The target was a DUF3868 domain-containing protein from Terrimonas sp.: MKILITYLVTLTIFTLSCFGQKSINLIMSIDNQIAVGSLSNIEITLINHDDIKESIEVSYYPGNLSISDSGYKKLLSADIKYMLLTFNYFENCKSGQKKYNYEIEVKKSWLENHFTVLNIYNTNKRQYKNVYMPLPSKNYTYEVIYPGGSVRRVTKKMLSNDCN

The starting binder was a nanobody of 122 residues: EVQLQASGGGLVQAGGSLRLSCAASGSTFDPLAMAWYRQSPGKERELVAKSERYSKDYADSVKGRFTISNDAAKNTVDLQMNSLKPEDTAVYYCNAVVVNIGRSREVPVEVWGQGTQVTVSS

Modelled complex:
């Protein structure tokens, strides 16, 4: 009984040690593969109205982008003009390992979504080269998928024609 | 849907100046990038000037003579062209990369304006 209580207390302490961080439901894919590993230096770079940059280190695994409470407060500052998600990605190829630097402008609304899916495509690859237009001065592009529904006031039309 | 209209072209003598303007219409306009391209007869379209969130870039042939600027109040991006040369004669096109916002999806897309003719006489 004391050993079981010790394990329960230990497990509770581990869960409490994650307390005080903001978790954002973000799923990233790169070239149609879920980005599980091969990422490093994952940061949110803030650019203020004087074009001064500040980088906030974040941690990531699929479905979770974690930022400290102090870092999150900086994101909410009115002086922030742009927010960029920046990171390195490493791809293992027959010719060796390739390193990519990604920089994606993010919106505050993405941070508040119930979920956000960020799909990134390398436009130098044959399967994407004639399908996607690259971002300015980049060799990649993206798409973002998020909850499509909005909370709307119920209208007479919705009440008369809702098939759900 | 964003539409771009370029204006300000015309005939000018060498050494003169023109100011091109690219006006956006439609919904809220907050582009990732805006640019000016030009195309002379028998040549491919070339980048002249580009303005991104925190950088500007110019073709070597126009550096020091052309200046790209944004006017957020007018929803325009302008190209000030000084010390014009006959080699600058071309149709000038404005371009923007905007985020197309759908119900459940966002995608960056490219939008082009109609061309405006600039003719520089010697």

The site centred on the target's strand T141–I145 and the flanking loops, which carry M133–S137 and Y146–R152, and extended to Y82, L84, E103, E105, K107 and W110. The binder's CDR3 lay along the strand, while CDR1 and CDR2 reached target E105, P136 and S137. Numbering is sequential along each chain. All structures and binding changes were computed by a structure prediction model, and none was measured.

## Step 1: R53I+Y54A+I101Y

Checked in silico, R53I+Y54A+I101Y looked like a large downgrade from the starting design. In CDR2, R53 had formed a salt bridge with target E105 and rested on Y82, while Y54 had met target I47, K53 and L84 and hydrogen-bonded to E103. CDR3's I101 had only grazed the target. The variant could not be placed reliably, plausibly because the CDR2 replacements lacked that charge and reach.

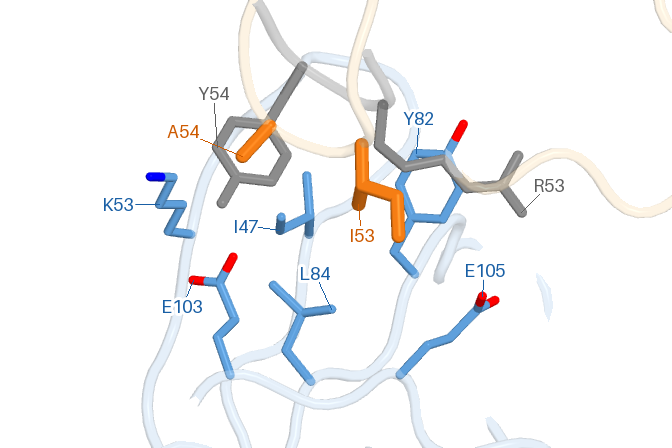
R53I and Y54A near target Y82, L84, E103 and E105, with old side chains gray, new ones orange and target residues blue. The close-ups each come from a single predicted structure, whose polar contacts are dashed; only those that persist from model to model count as bonds in the text.

## Step 2: R103G

R103G appeared to impair predicted binding. This CDR3 arginine had only brushed target Y146 and G148, yet the model found no dependable pose without it. Such light contacts did not explain the loss.

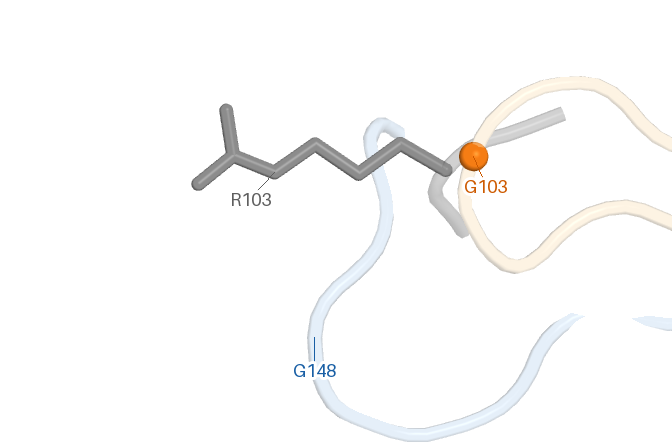
R103G beside target G148.

## Step 3: G102N+R105E+E110F

Per the model, G102N+R105E+E110F probably lowered affinity sharply. In CDR3, the G102 backbone had bonded to target Y146, R105 had paired with target E143, and E110 had leaned on target M133. No reliable complex emerged. An acid facing E143 could have turned attraction into repulsion, although that mutation was not tested alone.

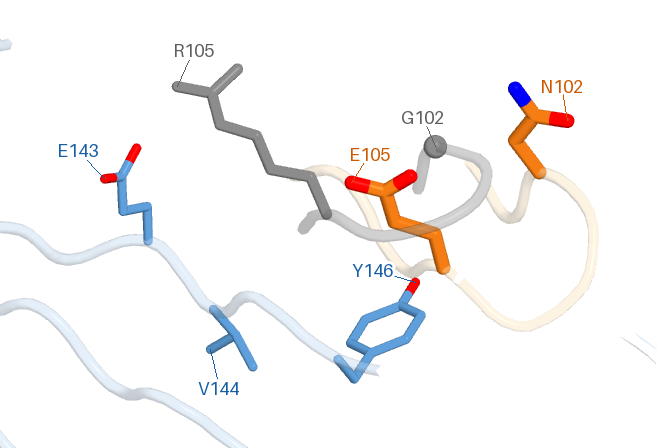
R105E and G102N, laid onto the earlier design's pose, with target E143, V144 and Y146.

## Step 4: Y54D+V97G+S104Y

The Y54D+V97G+S104Y variant was predicted to bind less tightly than the current lead, still the starting design. It removed the CDR2 ring lying against target I47 and L84 and the CDR3 valine against target P136, and enlarged the residue beside target Y146. Lost nonpolar contact was a possible cause, but the new pose was too uncertain to tell.

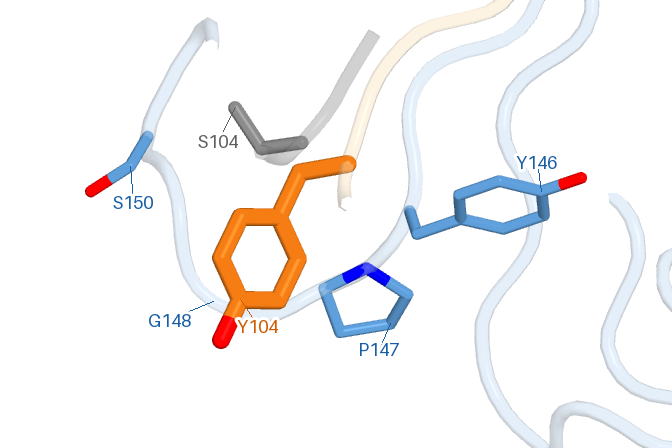
S104Y near target Y146, P147, G148 and S150.

## Step 5: D57P+S104G

D57P+S104G was expected to strengthen binding, and it became the current lead. In CDR3, G104 kept the main-chain hydrogen bond to target Y146 but gave up the serine's packing there. CDR2 position 57 made no lasting contact before or after, and binder K50 lost its bond to target S137. The contacts left the gain unexplained, though proline and glycine may have altered the loops' preferred shapes.

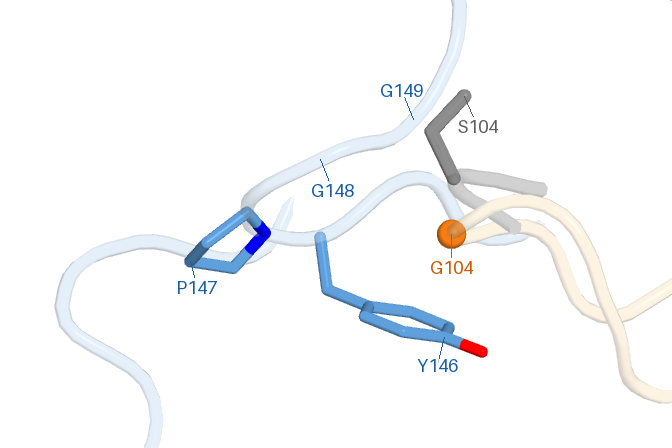
S104G alongside target Y146–G149.

## Step 6: L32F+R103I

Relative to the current lead, L32F+R103I made a poorer predicted binder. CDR1's F32 settled against target L135, which leucine had only skimmed, while CDR3's I103 stayed at the fringe of target G148–S150. Elsewhere, binder K50 regained target S137 and Y54 reached target Y82, but E52 lost its packing against target P136 and E106 its hydrogen bond to target W110. These losses may have outweighed the gains.

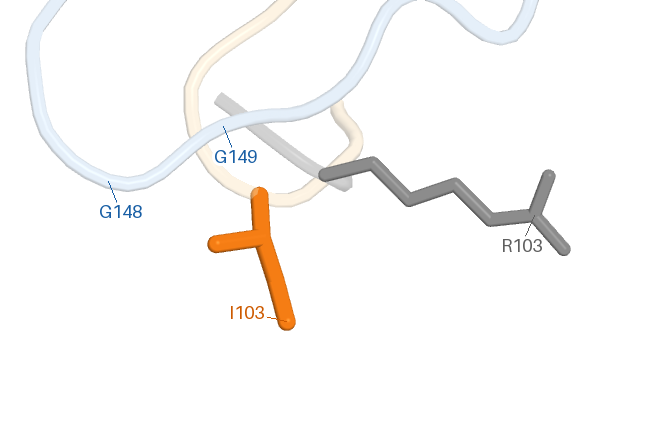
R103I next to target G148 and G149.

## Step 7: G104D+R105P

In silico, G104D+R105P looked like a severe setback. In CDR3, G104 had bonded to the backbone of target Y146, and R105 had paired with target E143 while lying against I145. The variant had no trustworthy pose. Proline lacks an amide hydrogen and restricts the backbone, so it may have distorted this segment, while aspartate added negative charge near E143.

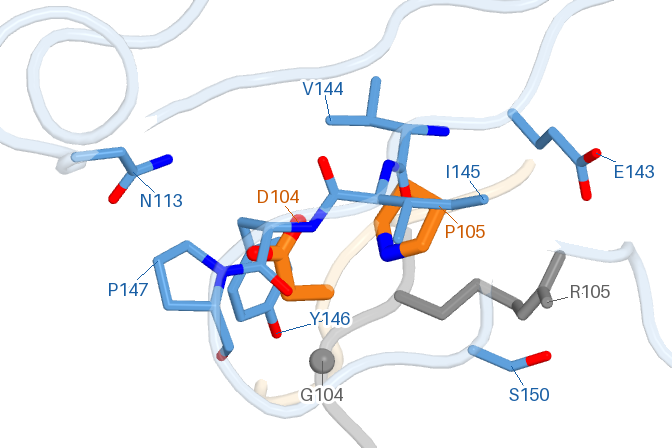
R105P and G104D, laid onto the earlier design's pose, with target E143–P147.

## Step 8: Y54I+R105D

Y54I+R105D appeared to impair modelled binding greatly. Binder Y54 had covered target I47 and L84, and R105 had engaged target E143 and I145, but neither replacement could be located with confidence. As in step 3, repulsion between a new acid and E143 was a reasonable inference, confounded here by the missing tyrosine ring.

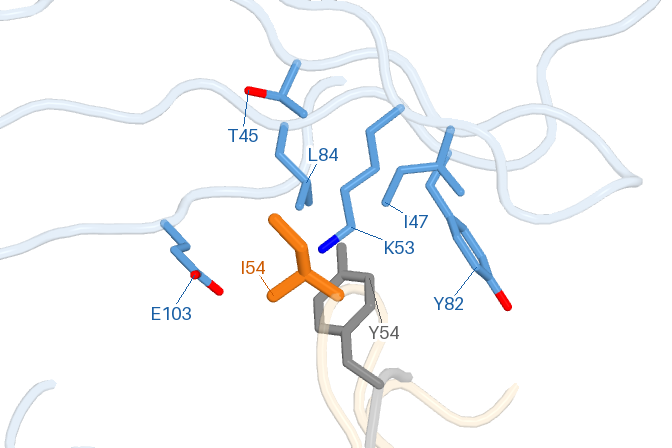
Y54I among target I47, K53, Y82, L84 and E103.

## Step 9: E106N+V107D

According to the model, E106N+V107D probably cost a great deal of affinity. CDR3's E106 had formed a salt bridge with target K107, hydrogen-bonded to W110, rested against Y146 and paired with the V144 backbone. Binder V107 had scarcely met target E143. No convincing pose remained. The shorter, neutral asparagine may have broken up the network, and the aspartate may have been repelled by E143.

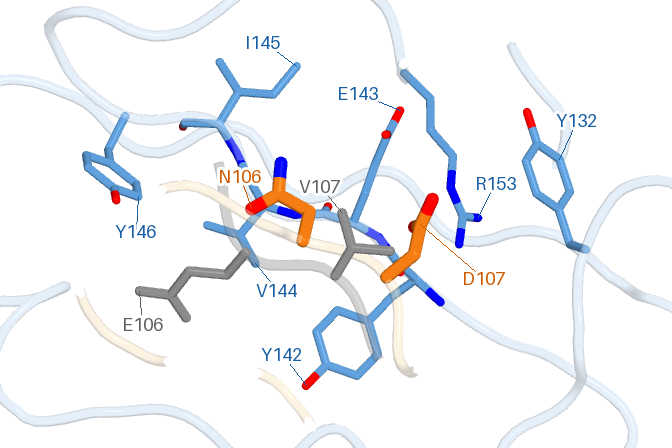
E106N and V107D, laid onto the earlier design's pose, with target Y142–Y146.

## Step 10: K50R

The K50R variant was predicted to bind far more tightly than the current lead, and replaced it. The CDR2 lysine had been only loosely in touch with target P136 and S137. Arginine lay against the proline and hydrogen-bonded to the serine. Its longer reach and flat guanidinium group, able both to pack and to donate hydrogen bonds, probably suited this loop.

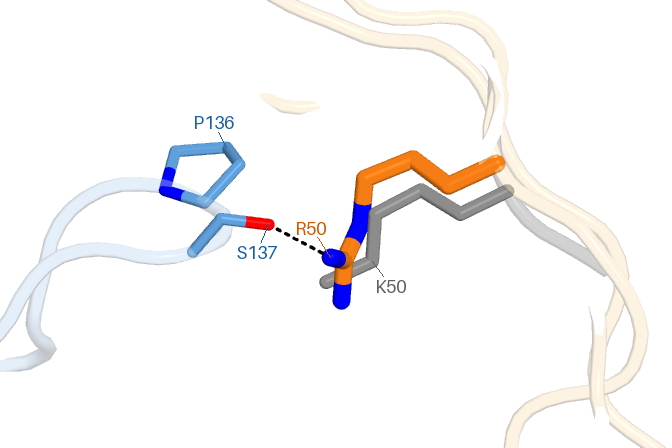
K50R with target P136 and S137.

## Step 11: Y54Q+V107L+P108I

Y54Q+V107L+P108I was expected to weaken binding substantially. CDR2's Q54 exchanged the tyrosine's contacts with target I47, L84 and E103 for a hydrogen bond to target K53. In CDR3, L107 remained peripheral, and I108 added target M133 to the proline's partners, L135 and Y142. Binder V99 and G102 also gained contacts, but E106 lost its salt bridge to target K107. That bridge, the aromatic ring or proline's rigidity may have mattered more than the additions.

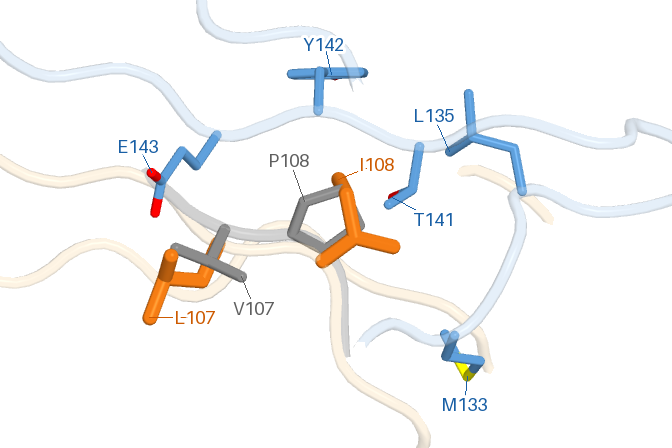
P108I and V107L near target M133, L135, Y142 and E143.

## Step 12: E52F+V109I

Against the current lead, E52F+V109I gave a poorer binder in the model. CDR2's F52 still touched target P136 but could not keep the glutamate's hydrogen bond to S137. Binder R50 also lost S137, and A33 lost P136, although R53 gained contacts with target L84 and E103. CDR3 position 109 hardly met target M133 either way, so the lost bonds to S137 seemed the likelier cause.

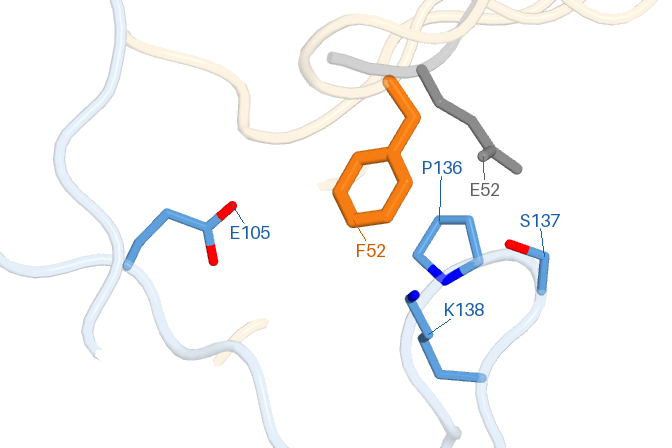
E52F near target E105 and P136–K138.

## Step 13: G104W

Checked computationally, G104W looked like a wash and was not kept. The main-chain bond from this CDR3 position to target Y146 survived the bulky indole, amid scattered gains and losses elsewhere. The position evidently worked through its backbone and did not require glycine.

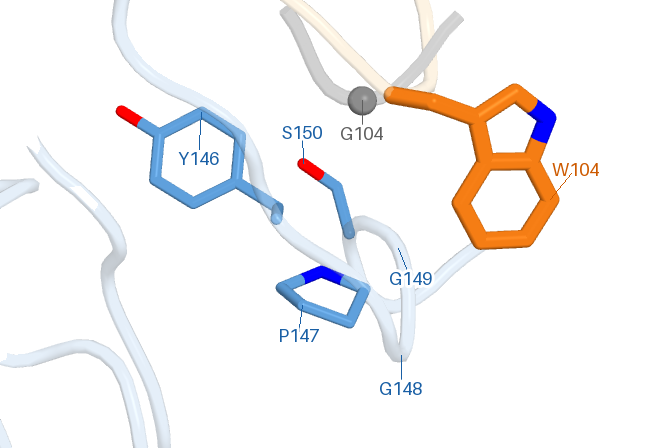
G104W beside target Y146–S150.

## Step 14: I101P+R103G+R105F

I101P+R103G+R105F appeared to improve predicted binding, and all three CDR3 mutations entered the current lead. F105 traded the salt bridge for packing against target E143, I145 and R152, whose aliphatic portions can support a ring. G103 formed a main-chain bond with target S150, while P101 made no persistent contact. Binder V99 and G102 gained contacts with target K107 and Y146, respectively, while Y54 left target I47. R103G alone had fared worse in step 2, so its effect either depended on context or was offset by its companions.

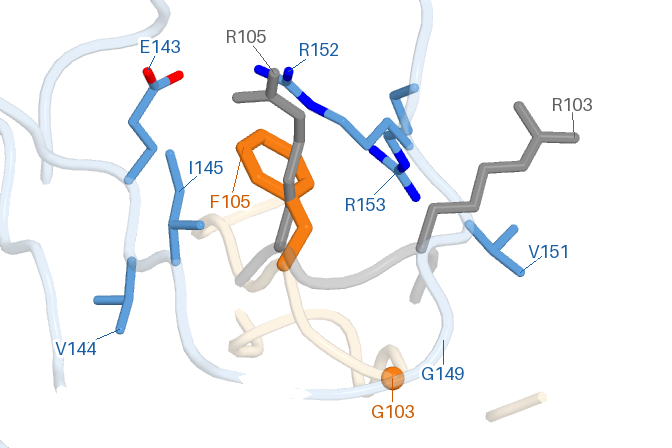
R105F and R103G with target E143, I145, G149 and R152.

## Step 15: V109Y

Per the model, V109Y probably left affinity about the same, and the current lead stood. Like the valine, this CDR3 tyrosine only grazed target M133. Binder F105 gained contact with target R153 and E106 with target K107, while G102 lost its bond to target Y146.

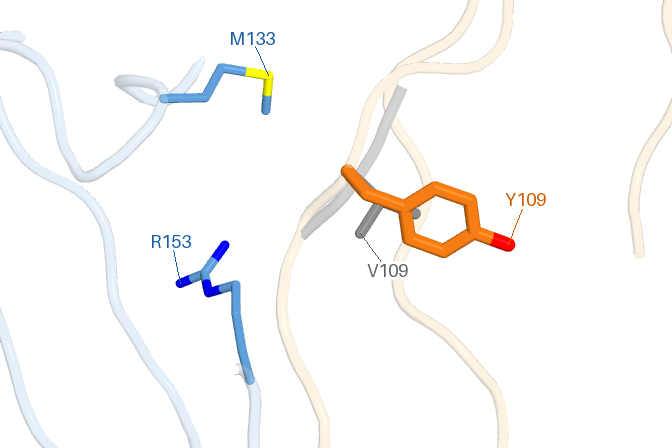
V109Y with target M133 and R153.

## What the predictions favored

The best design, from step 14, carried K50R+D57P+I101P+R103G+S104G+R105F and was predicted to bind far better than the start: EVQLQASGGGLVQAGGSLRLSCAASGSTFDPLAMAWYRQSPGKERELVARSERYSKPYADSVKGRFTISNDAAKNTVDLQMNSLKPEDTAVYYCNAVVVNPGGGFEVPVEVWGQGTQVTVSS

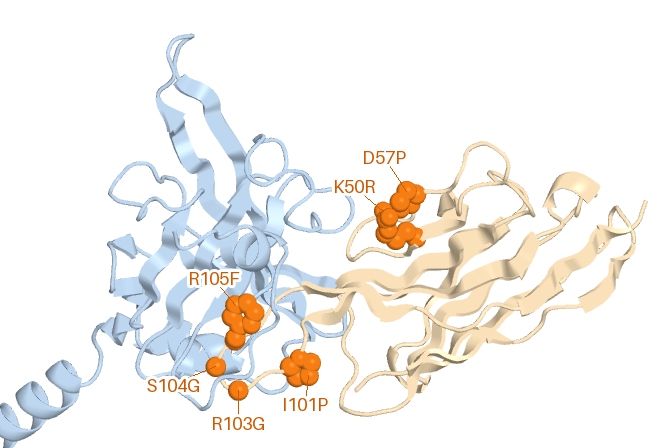
The final complex, with the target pale blue, the binder pale orange and side chains that differ from the start as orange spheres.

The predictions favored a CDR3 that paired its backbone with the target's, joining binder positions 103, 104 and 106 to target S150, Y146 and V144. Along it, they favored glutamate at 106 for target K107 and W110, proline at 108 for target L135 and Y142, and phenylalanine or arginine at 105 over target E143 and I145. These preferences rested on contacts and combined mutations. Binder positions 104 and 109 accepted large aromatic residues without benefit.

In CDR2, the clearest preference was arginine at 50 against target P136, although its bond to S137 did not persist in the final model. That serine was held by binder E52, while A33 and V97 supplied small nonpolar contacts to P136 and R53 paired with target E105. Binder Y54 made no firm final contact, but every combination that replaced it fared worse.

The predictions disfavored combinations that put an acid at binder 105 or 107 near target E143, placed proline at 105, or removed the charged side chains at binder 52, 53 or 106.